Nanobody replacements against an ArnR1-like winged helix protein

The target is an ArnR1-like winged helix-turn-helix domain-containing protein from the TACK group: MRQSLRALCSWQAFLVAEGAKALGQSEKSYRSKLRIYFDILKAIELDGAAKPTHIMYKANLSYERLSKYLEELLASGLIQVLQNDEAKLYTLSTKGKKFVKEVEKAIRFVSAFGIEI

The starting nanobody, numbered sequentially along its chain: EVQLAESGGGLVEPGGSLRLSCAASGRISPGSDLGWGRQAPGKQRELVATIKRNGTKLYVDSVKGRFTISRDNAKNTVYLQMNSLKPEDTAVYYCNAKFQDYDGEEHDSWGQGTQVTVSS

The predicted pose of the binder on its target:
């Protein structure tokens, strides 16, 4: 039916995601910046104090991309670094915990209308 | 529930030292991470140092090398040795315990706070 051709009719977007159409499910590399921040902060929340390698795994990010986002999150005051000579861990600040809760609410709210962030 | 009682705060000159103590009344299962946070005027409370159940000590960069956290499990007490104090260290210092309940949810418990003032 024309539904799969409708995906072909958004062919420029389809060509851009050529190795993969299927919007929303094609590749995680097309996440919004807000979603990436949220995924990082949730990964940190689940561990309480998270190693970079665990954040990479849970948020599906390369080391280079994660390092850039962590710098941004530190500058925004959403995370803190706890460290010694052998280890460096990230934890949520008070603002970071609030940020996660508010974004979770927003995600739930918009999902009720069929919208994904 | 865990109750936390801090002591040892006070007024010191820059470059001075203080030792904070925190007695915890009760044990939390599974194990607890213990720590210290501080809140300066107009700022959010932030973690400063933590000592994990396995003995690993971690610090924020601004106090690393100057502050030392330790614990005495027999006394159920955590300490913060603060050396080379700076005016920027002025804050209310809070003892912190992190534990998981039986459902696996992580909880924070904080003490009432003790004032540390570093004034020239």
């Amino acid at each position: 039916m024309r539904q799969s051709l409708r995906a072909l009719c958004s062919w420029q977007a389809f060509l851009v995601a050529e190795g993969a159409k299927a919007l929303g499910q094609s590749e995680k590399s097309y996440r919004s910046k807000l979603r990436i921040y949220f995924d990082i902060l949730k990964a940190i929340e689940l561990d309480g104090a998270a190693k970079p390698t665990h954040i990479m795994y849970k948020a599906n990010l390369s080391y280079e991309r994660l390092s850039k986002y962590l710098e941004e999150l530190l500058a925004s005051g959403l995370i803190q670094v706890l460290q010694n000579d052998e280890a460096k861990l990230y934890t949520l600040s008070t603002k970071g915990k609030k940020f996660v809760k508010e974004v979770e609410k927003a995600i739930r709210f918009v999902s009720a209308f069929g919208i994904e962030i | 529930e865990v109750q936390l009682a801090e002591s040892g705060g006070g007024l010191v000159e820059p470059g001075g030292s203080l030792r904070l103590s925190c007695a915890a009344s009760g044990r939390i299962s599974p194990g607890s991470d213990l720590g210290w946070g501080r809140q300066a005027p107009g700022k959010q409370r932030e973690l400063v140092a933590t000592i994990k159940r396995n003995g690993t000590k971690l610090y924020v960069d601004s106090v690393k090398g100057r502050f030392t956290i330790s614990r005495d499990n027999a006394k159920n007490t955590v300490y913060l040795q603060m050396n080379s104090l700076k005016p920027e260290d002025t804050a209310v210092y809070y003892c912190n315990a992190k534990f998981q309940d039986y459902d696996g949810e992580e909880h924070d418990s904080w003490g009432q706070g003790t004032q540390v003032t570093v004034s020239s």

Every structure and binding outcome here is computed, with nothing measured in the laboratory.

1. What happens with asparagine in place of Tyr59 and glutamine in place of Asp108? In the starting nanobody, our template, Tyr59 of CDR2 shares a backbone hydrogen bond with target Gln83, and Asp108 of CDR3 forms a salt bridge with target Lys97. The mutant greatly underperforms in silico, with no reliable pose. Glutamine lacks the charge for that bridge, though either replacement could be responsible.

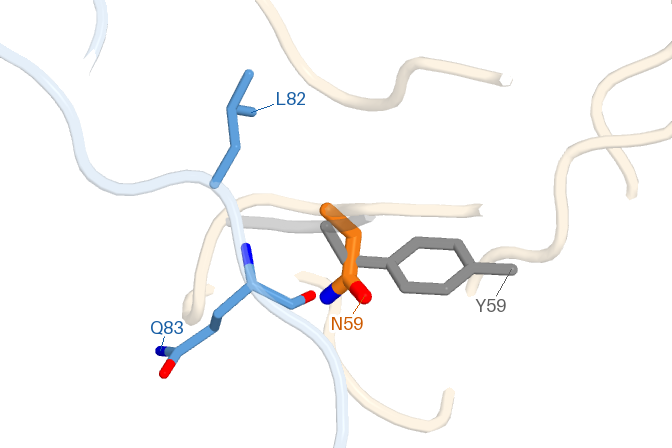
Asparagine in place of Tyr59 near target Leu82 and Gln83, with the old side chain gray, the new one orange and target residues blue. Each close-up shows one of several predicted models, with close polar atoms joined by dashes; the text goes by what most predictions agree on, which may be fewer bonds.

2. How does tryptophan in place of Leu58 fare alongside serine in place of Glu106? Leu58 of CDR2 rests against the target's strand residues Leu82, Gln83, Asn84 and Leu89, while Glu106 of CDR3 grazes target Glu45 and Gly48. Computed binding goes down sharply, and the complex becomes uncertain. Tryptophan may be too large for the strand surface.

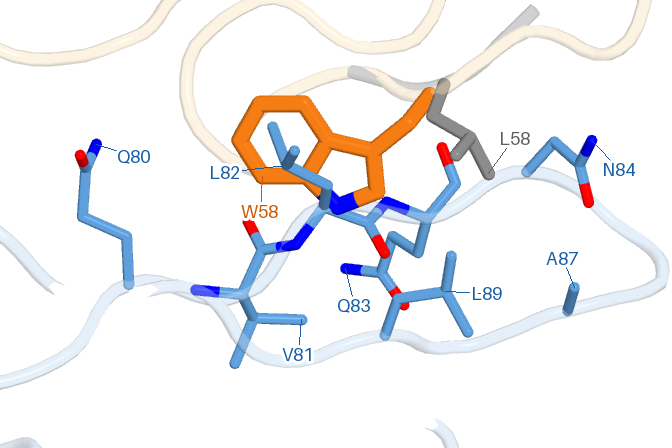
Tryptophan in place of Leu58, overlaid on the template's pose, near target Leu82, Asn84 and Leu89.

3. What if tryptophan in place of Leu58 comes with leucine in place of Tyr59? Both original residues meet the target strand around Gln83. The predicted effect is strongly negative, and no dependable pose emerges. Tryptophan is common to two setbacks now, although it is not tested alone.

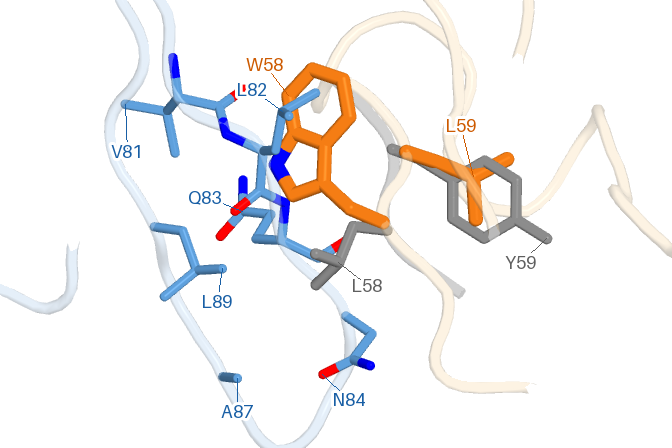
Tryptophan in place of Leu58 and leucine in place of Tyr59, overlaid on the template's pose, beside target Leu82, Gln83 and Asn84.

4. What comes of phenylalanine in place of Leu58 and tryptophan in place of Lys98? Leu58 covers the target's strands, and Lys98 of CDR3 sits near the like-charged target Lys97. The mutant comes out ahead in the prediction and becomes the template. Phe58 keeps leucine's contacts and adds target Ala87, Trp98 lies against target Leu46, Asp47 and Gly48, and framework Val60 now meets target Leu82. Extra buried surface and relief of charge repulsion may both contribute.

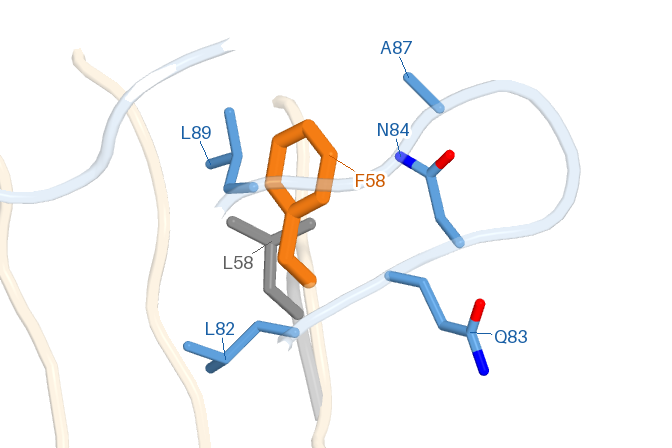
Phenylalanine in place of Leu58 among target Leu82, Gln83, Asn84, Ala87 and Leu89.

5. Where do glutamine in place of Tyr59 and threonine in place of Trp98 lead? Tyr59 bonds to the backbone of target Gln83, and Trp98 covers target Leu46 through Gly48. The pair is expected to hurt badly, leaving the binding mode unresolved. Threonine is probably too short to supply tryptophan's contacts, and glutamine may support the CDR2 backbone less well than tyrosine.

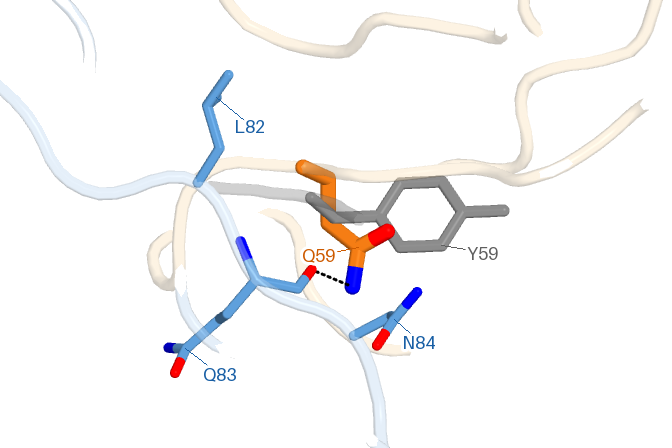
Glutamine in place of Tyr59 beside target Leu82, Gln83 and Asn84.

6. How about phenylalanine in place of Lys57 and glutamate in place of Phe58? The backbone of Lys57 hydrogen-bonds to target Asn84, and Phe58 covers the adjoining strand surface. This mutant falls far behind in the prediction and has no trustworthy pose. Burying a charge against target Leu82 and Leu89 would plausibly be costly.

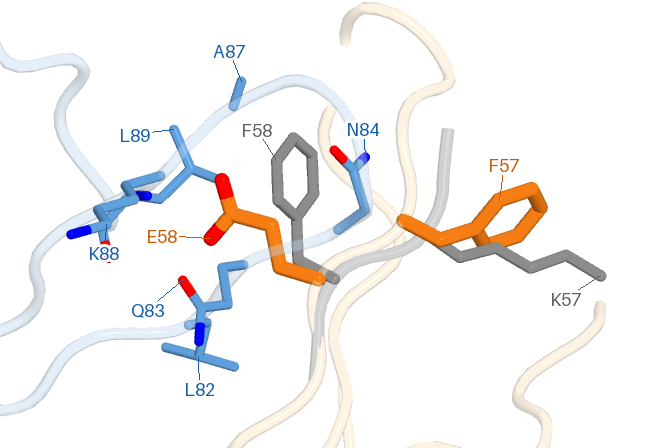
Phenylalanine in place of Lys57 and glutamate in place of Phe58, overlaid on the template's pose, near target Leu82, Asn84 and Leu89.

7. What follows from valine in place of Thr56 and tryptophan in place of Phe58? Thr56 of CDR2 only brushes target Asn84, whereas Phe58 nestles between target Leu82 and Leu89. Computed binding drops steeply, without a settled pose. Tryptophan at 58 has now fared poorly with three different partners, which suggests a size limit.

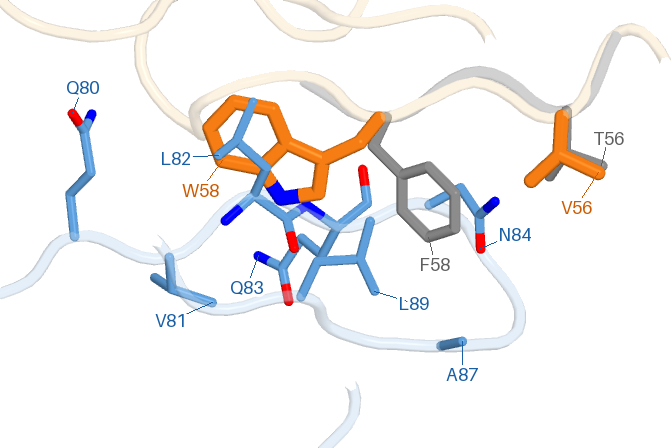
Valine in place of Thr56 and tryptophan in place of Phe58, overlaid on the template's pose, near target Leu82, Asn84 and Leu89.

8. What do tyrosine in place of Phe58 and tyrosine in place of Asp108 do? Phe58 contacts the target's strands, and Asp108 pairs with target Lys97. The mutant underperforms by a wide margin in silico, and its placement is uncertain. The added hydroxyl at 58 may fit poorly, or the missing charge at 108 may be enough.

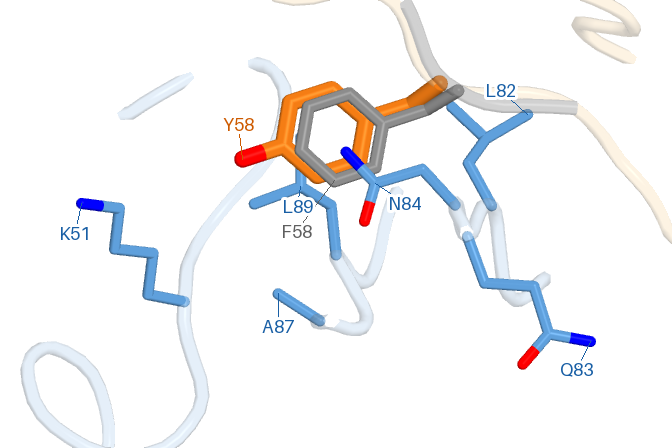
Tyrosine in place of Phe58 near target Leu82, Asn84, Ala87 and Leu89.

9. How does threonine in place of Trp98 combine with valine in place of Glu106? Trp98 leans on target Leu46, Asp47 and Gly48, and Glu106 skims Leu46. The predicted effect is negative. Thr98 makes no lasting target contact, and Val106 only grazes target Glu45 through Gly48, so losing the large ring is the likely cost. A pose survives, which suggests that Gln59 contributed to the larger drop in mutant 5.

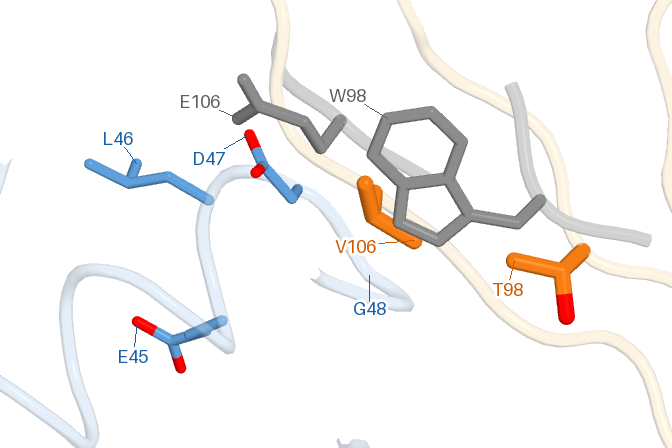
Threonine in place of Trp98 and valine in place of Glu106 near target Glu45, Leu46, Asp47 and Gly48.

10. What results from asparagine in place of Thr56 and tryptophan in place of Glu106? The originals make only glancing contact, with target Asn84 and Leu46 respectively. Computed binding goes far down, and no reliable complex appears. Such light contacts do not explain so large a loss.

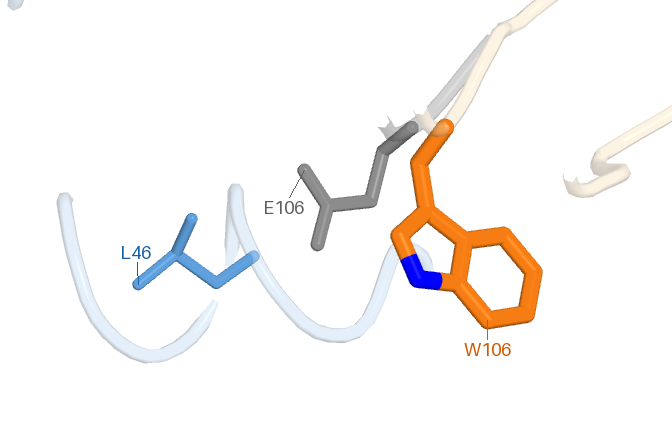
Tryptophan in place of Glu106, overlaid on the template's pose, near target Leu46.

11. What about histidine in place of Lys52 and tyrosine in place of Asp108? Lys52 of CDR2 lightly touches target Ala49 and Leu89, and Asp108 bridges to target Lys97. The mutant comes out far behind in the prediction, its pose undetermined. Every mutant lacking an acid at 108 has done poorly, so the salt bridge probably matters.

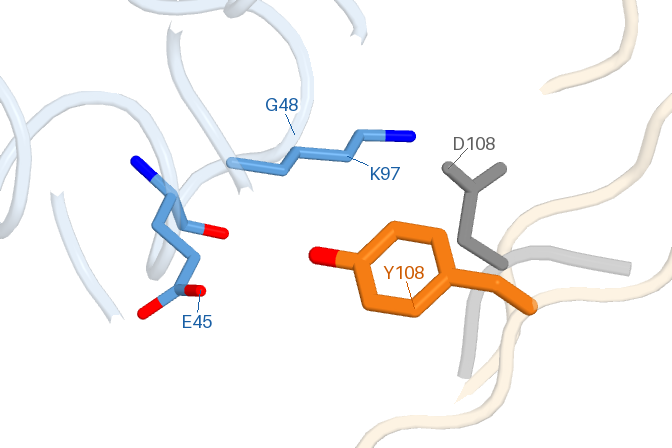
Tyrosine in place of Asp108, overlaid on the template's pose, near target Glu45, Gly48 and Lys97.

12. What happens with proline in place of Asp103 and tyrosine in place of Glu106? Within CDR3, Asp103 has no persistent target contact, and Glu106 grazes target Leu46. The mutant outperforms the template in silico and takes over that role. Tyr106 rests on target Glu45 and hydrogen-bonds to it, while Pro103 makes no lasting contact. Tyrosine probably suits this acidic helix end better than glutamate, though proline could also help by stiffening the loop.

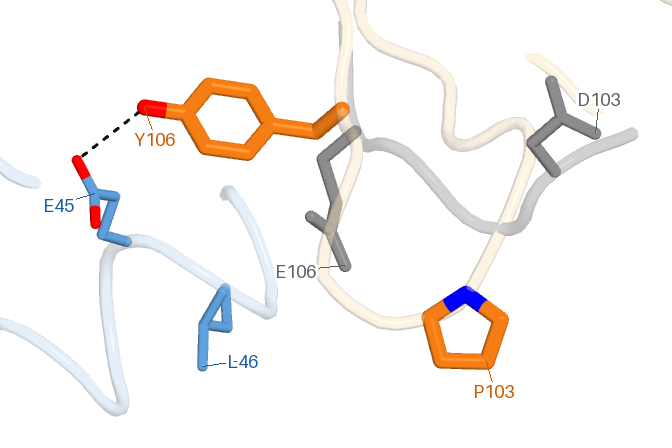
Proline in place of Asp103 and tyrosine in place of Glu106, with target Glu45 and Leu46.

13. How do isoleucine in place of Phe58 and tryptophan in place of Tyr106 fare? Phe58 lies across the target's strands, and Tyr106 bonds to target Glu45. The predicted effect is heavily negative, with no credible pose. Isoleucine branches near the backbone and may fit worse than leucine or phenylalanine, while tryptophan lacks tyrosine's hydroxyl and also accompanied the drop in mutant 10.

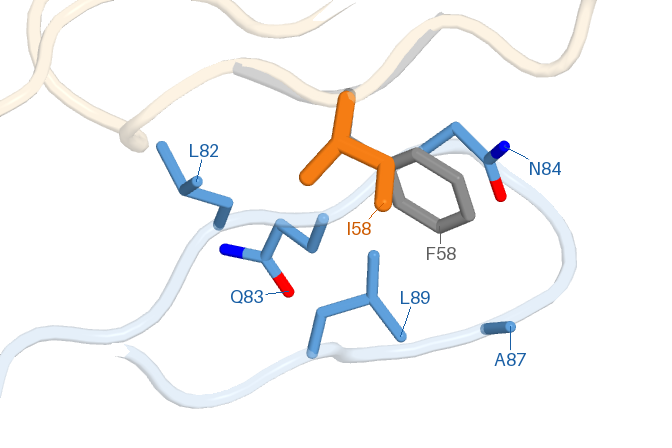
Isoleucine in place of Phe58, overlaid on the template's pose, near target Leu82, Asn84 and Leu89.

14. What comes of leucine in place of Asp33 and glutamate in place of Asp108? Asp33 of CDR1 makes no regular target contact, and Asp108 pairs with target Lys97. Computed binding goes up, making this the template. Leu33 settles against the target's loop residues Gly48 and Ala49, and Glu108 preserves the salt bridge, although framework Leu47 loses contact with target Leu82. The new nonpolar contact is a plausible cause, but glutamate's longer reach may contribute.

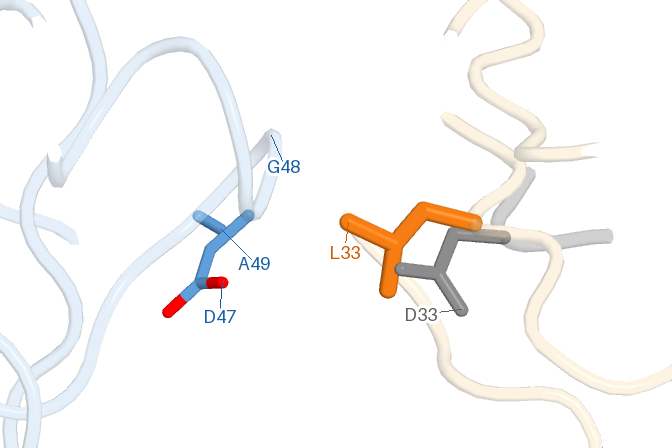
Leucine in place of Asp33 beside target Asp47, Gly48 and Ala49.

15. Where do valine in place of Leu34 and leucine in place of Asp101 lead? Neither original, in CDR1 and CDR3 respectively, consistently touches the target. The prediction is about level, so the template stays. The new side chains make no lasting contact either, which probably explains the result. In the framework, Gln44 gains a hydrogen bond to the backbone of target Gly77, and Asp61 loses one to target Gln83.

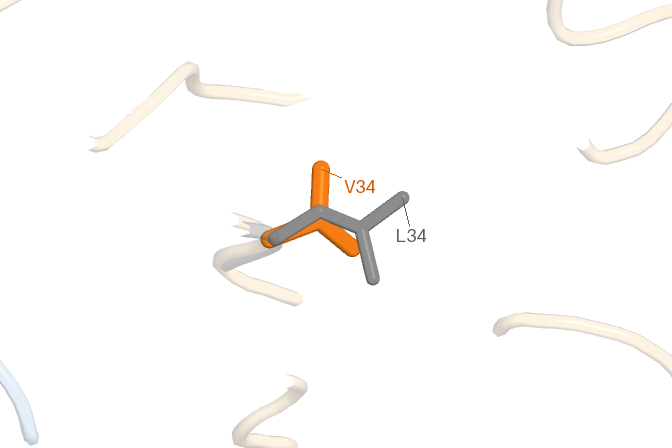
Valine in place of Leu34, with no target residue close enough to draw.

16. What do arginine in place of Gln100 and tyrosine in place of Gly104 do? Both CDR3 residues just brush target Leu46. Computed binding is essentially unchanged, and neither replacement is kept. Arg100 hydrogen-bonds to the backbone of target Leu46 and forms a salt bridge with target Asp47, while Tyr104 finds no stable contact. The new bonds may only repay the cost of displacing water.

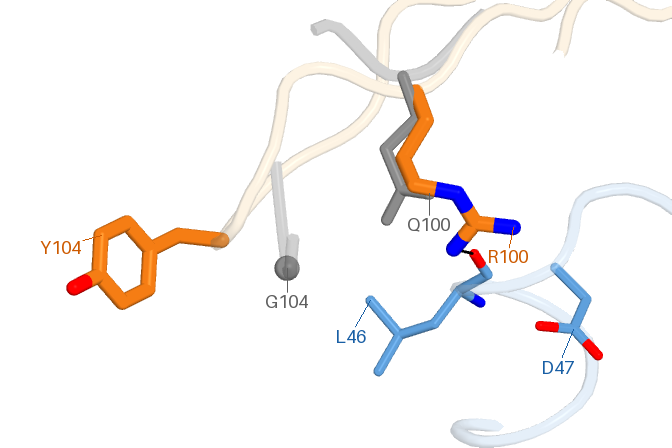
Arginine in place of Gln100 and tyrosine in place of Gly104, with target Leu46 and Asp47.

17. How about arginine in place of Thr50 and histidine in place of Tyr59? Thr50 of CDR2 skims target Leu82, and Tyr59 bonds to the backbone of target Gln83. The mutant underperforms in silico. His59 keeps that bond, and Arg50 contacts Leu82 and hydrogen-bonds to the backbone of target Gly48. However, Leu33 loses target Ala49 and Phe58 loses target Ala87, so arginine may be crowding its neighbors.

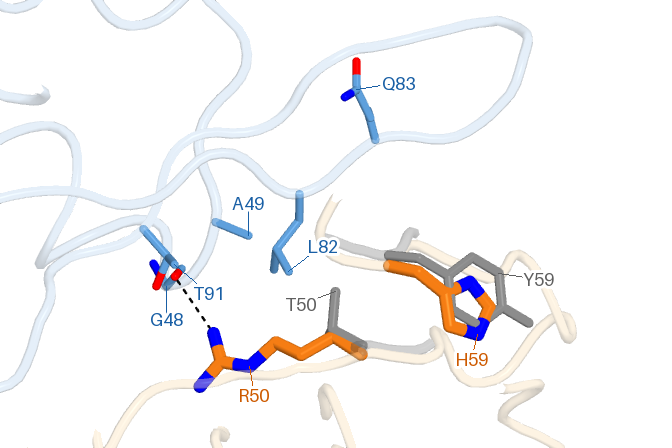
Arginine in place of Thr50 and histidine in place of Tyr59 near target Gly48, Ala49, Leu82 and Gln83.

18. What follows from leucine in place of Lys52 and arginine in place of Gln100? The originals lightly touch target Leu89 and Leu46, respectively. The predicted effect is neutral, leaving the template as it is. Leu52 still only grazes Leu89, Arg100 again bonds to target Leu46 and Asp47, and framework Gln44 no longer rests against target Lys95. With a different partner, arginine's extra bonds again appear to add little.

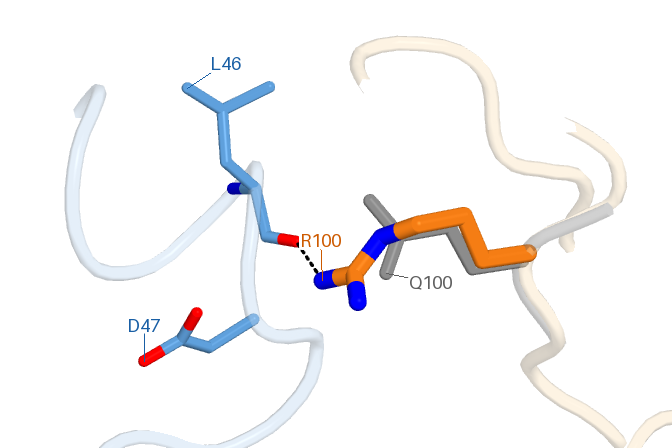
Arginine in place of Gln100 beside target Leu46 and Asp47.

19. What results from asparagine in place of Lys57 and threonine in place of Tyr59? The originals hydrogen-bond through their backbones to target Asn84 and Gln83, respectively. These replacements are expected to hurt severely, and the pose becomes unreliable. Backbone bonds could in principle survive, so the contacts alone do not explain this; the original side chains may hold CDR2 in shape.

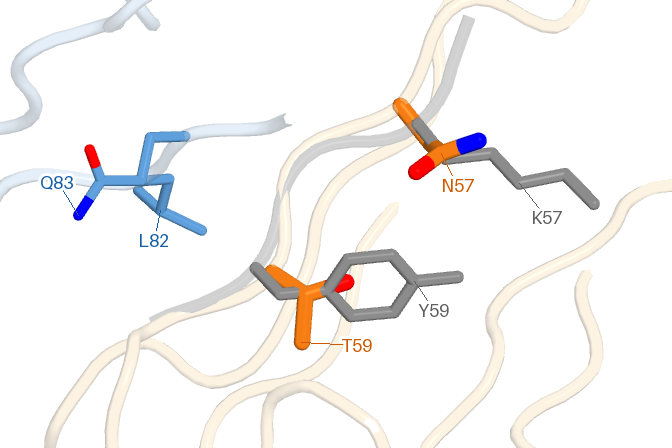
Asparagine in place of Lys57 and threonine in place of Tyr59, overlaid on the template's pose, near target Leu82 and Gln83.

The best design overall is mutant 14, which carries Leu33, Phe58, Trp98, Pro103, Tyr106 and Glu108. It comes out far ahead of the start in the prediction, with a confidently modelled interface.

Its sequence is: EVQLAESGGGLVEPGGSLRLSCAASGRISPGSLLGWGRQAPGKQRELVATIKRNGTKFYVDSVKGRFTISRDNAKNTVYLQMNSLKPEDTAVYYCNAWFQDYPGEYHESWGQGTQVTVSS

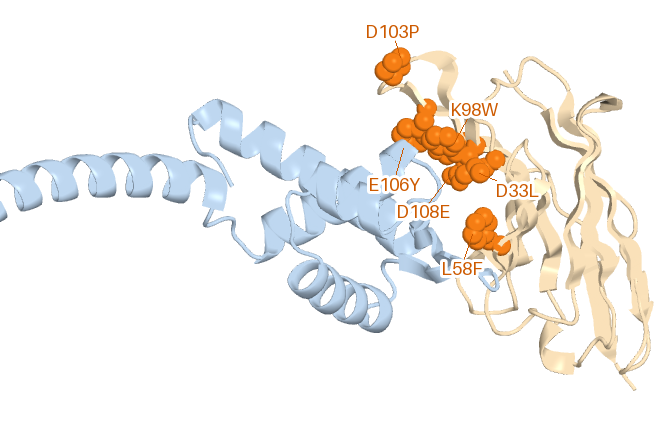
The final complex, with the target pale blue, the nanobody pale orange and side chains that differ from the start as orange spheres.

Along the target's strands, the predictions favor phenylalanine at binder position 58, against Leu82 and Leu89, flanked by the original Lys57 and Tyr59. Near the target's helix end and loop, they favor tryptophan at 98 over Leu46 through Gly48, tyrosine at 106 against Glu45, and leucine at 33 over Gly48 and Ala49. An acid at 108 pairs with target Lys97. The unchanged framework supplies further polar contacts: Gln44 to target Lys95, Arg45 to Thr94, Leu47 to Gln80, Asp61 to Gln83 and Lys64 to Asp85.

Because replacements come in pairs, each preference is an inference. The predictions disfavor tryptophan, tyrosine, isoleucine or glutamate at 58, threonine at 98, tryptophan at 106, loss of the charge at 108, and the replacements tried at 56, 57 and 59. Extra polar bonds from arginine bring no computed gain at 100, and at 50 they may cost neighboring nonpolar contacts.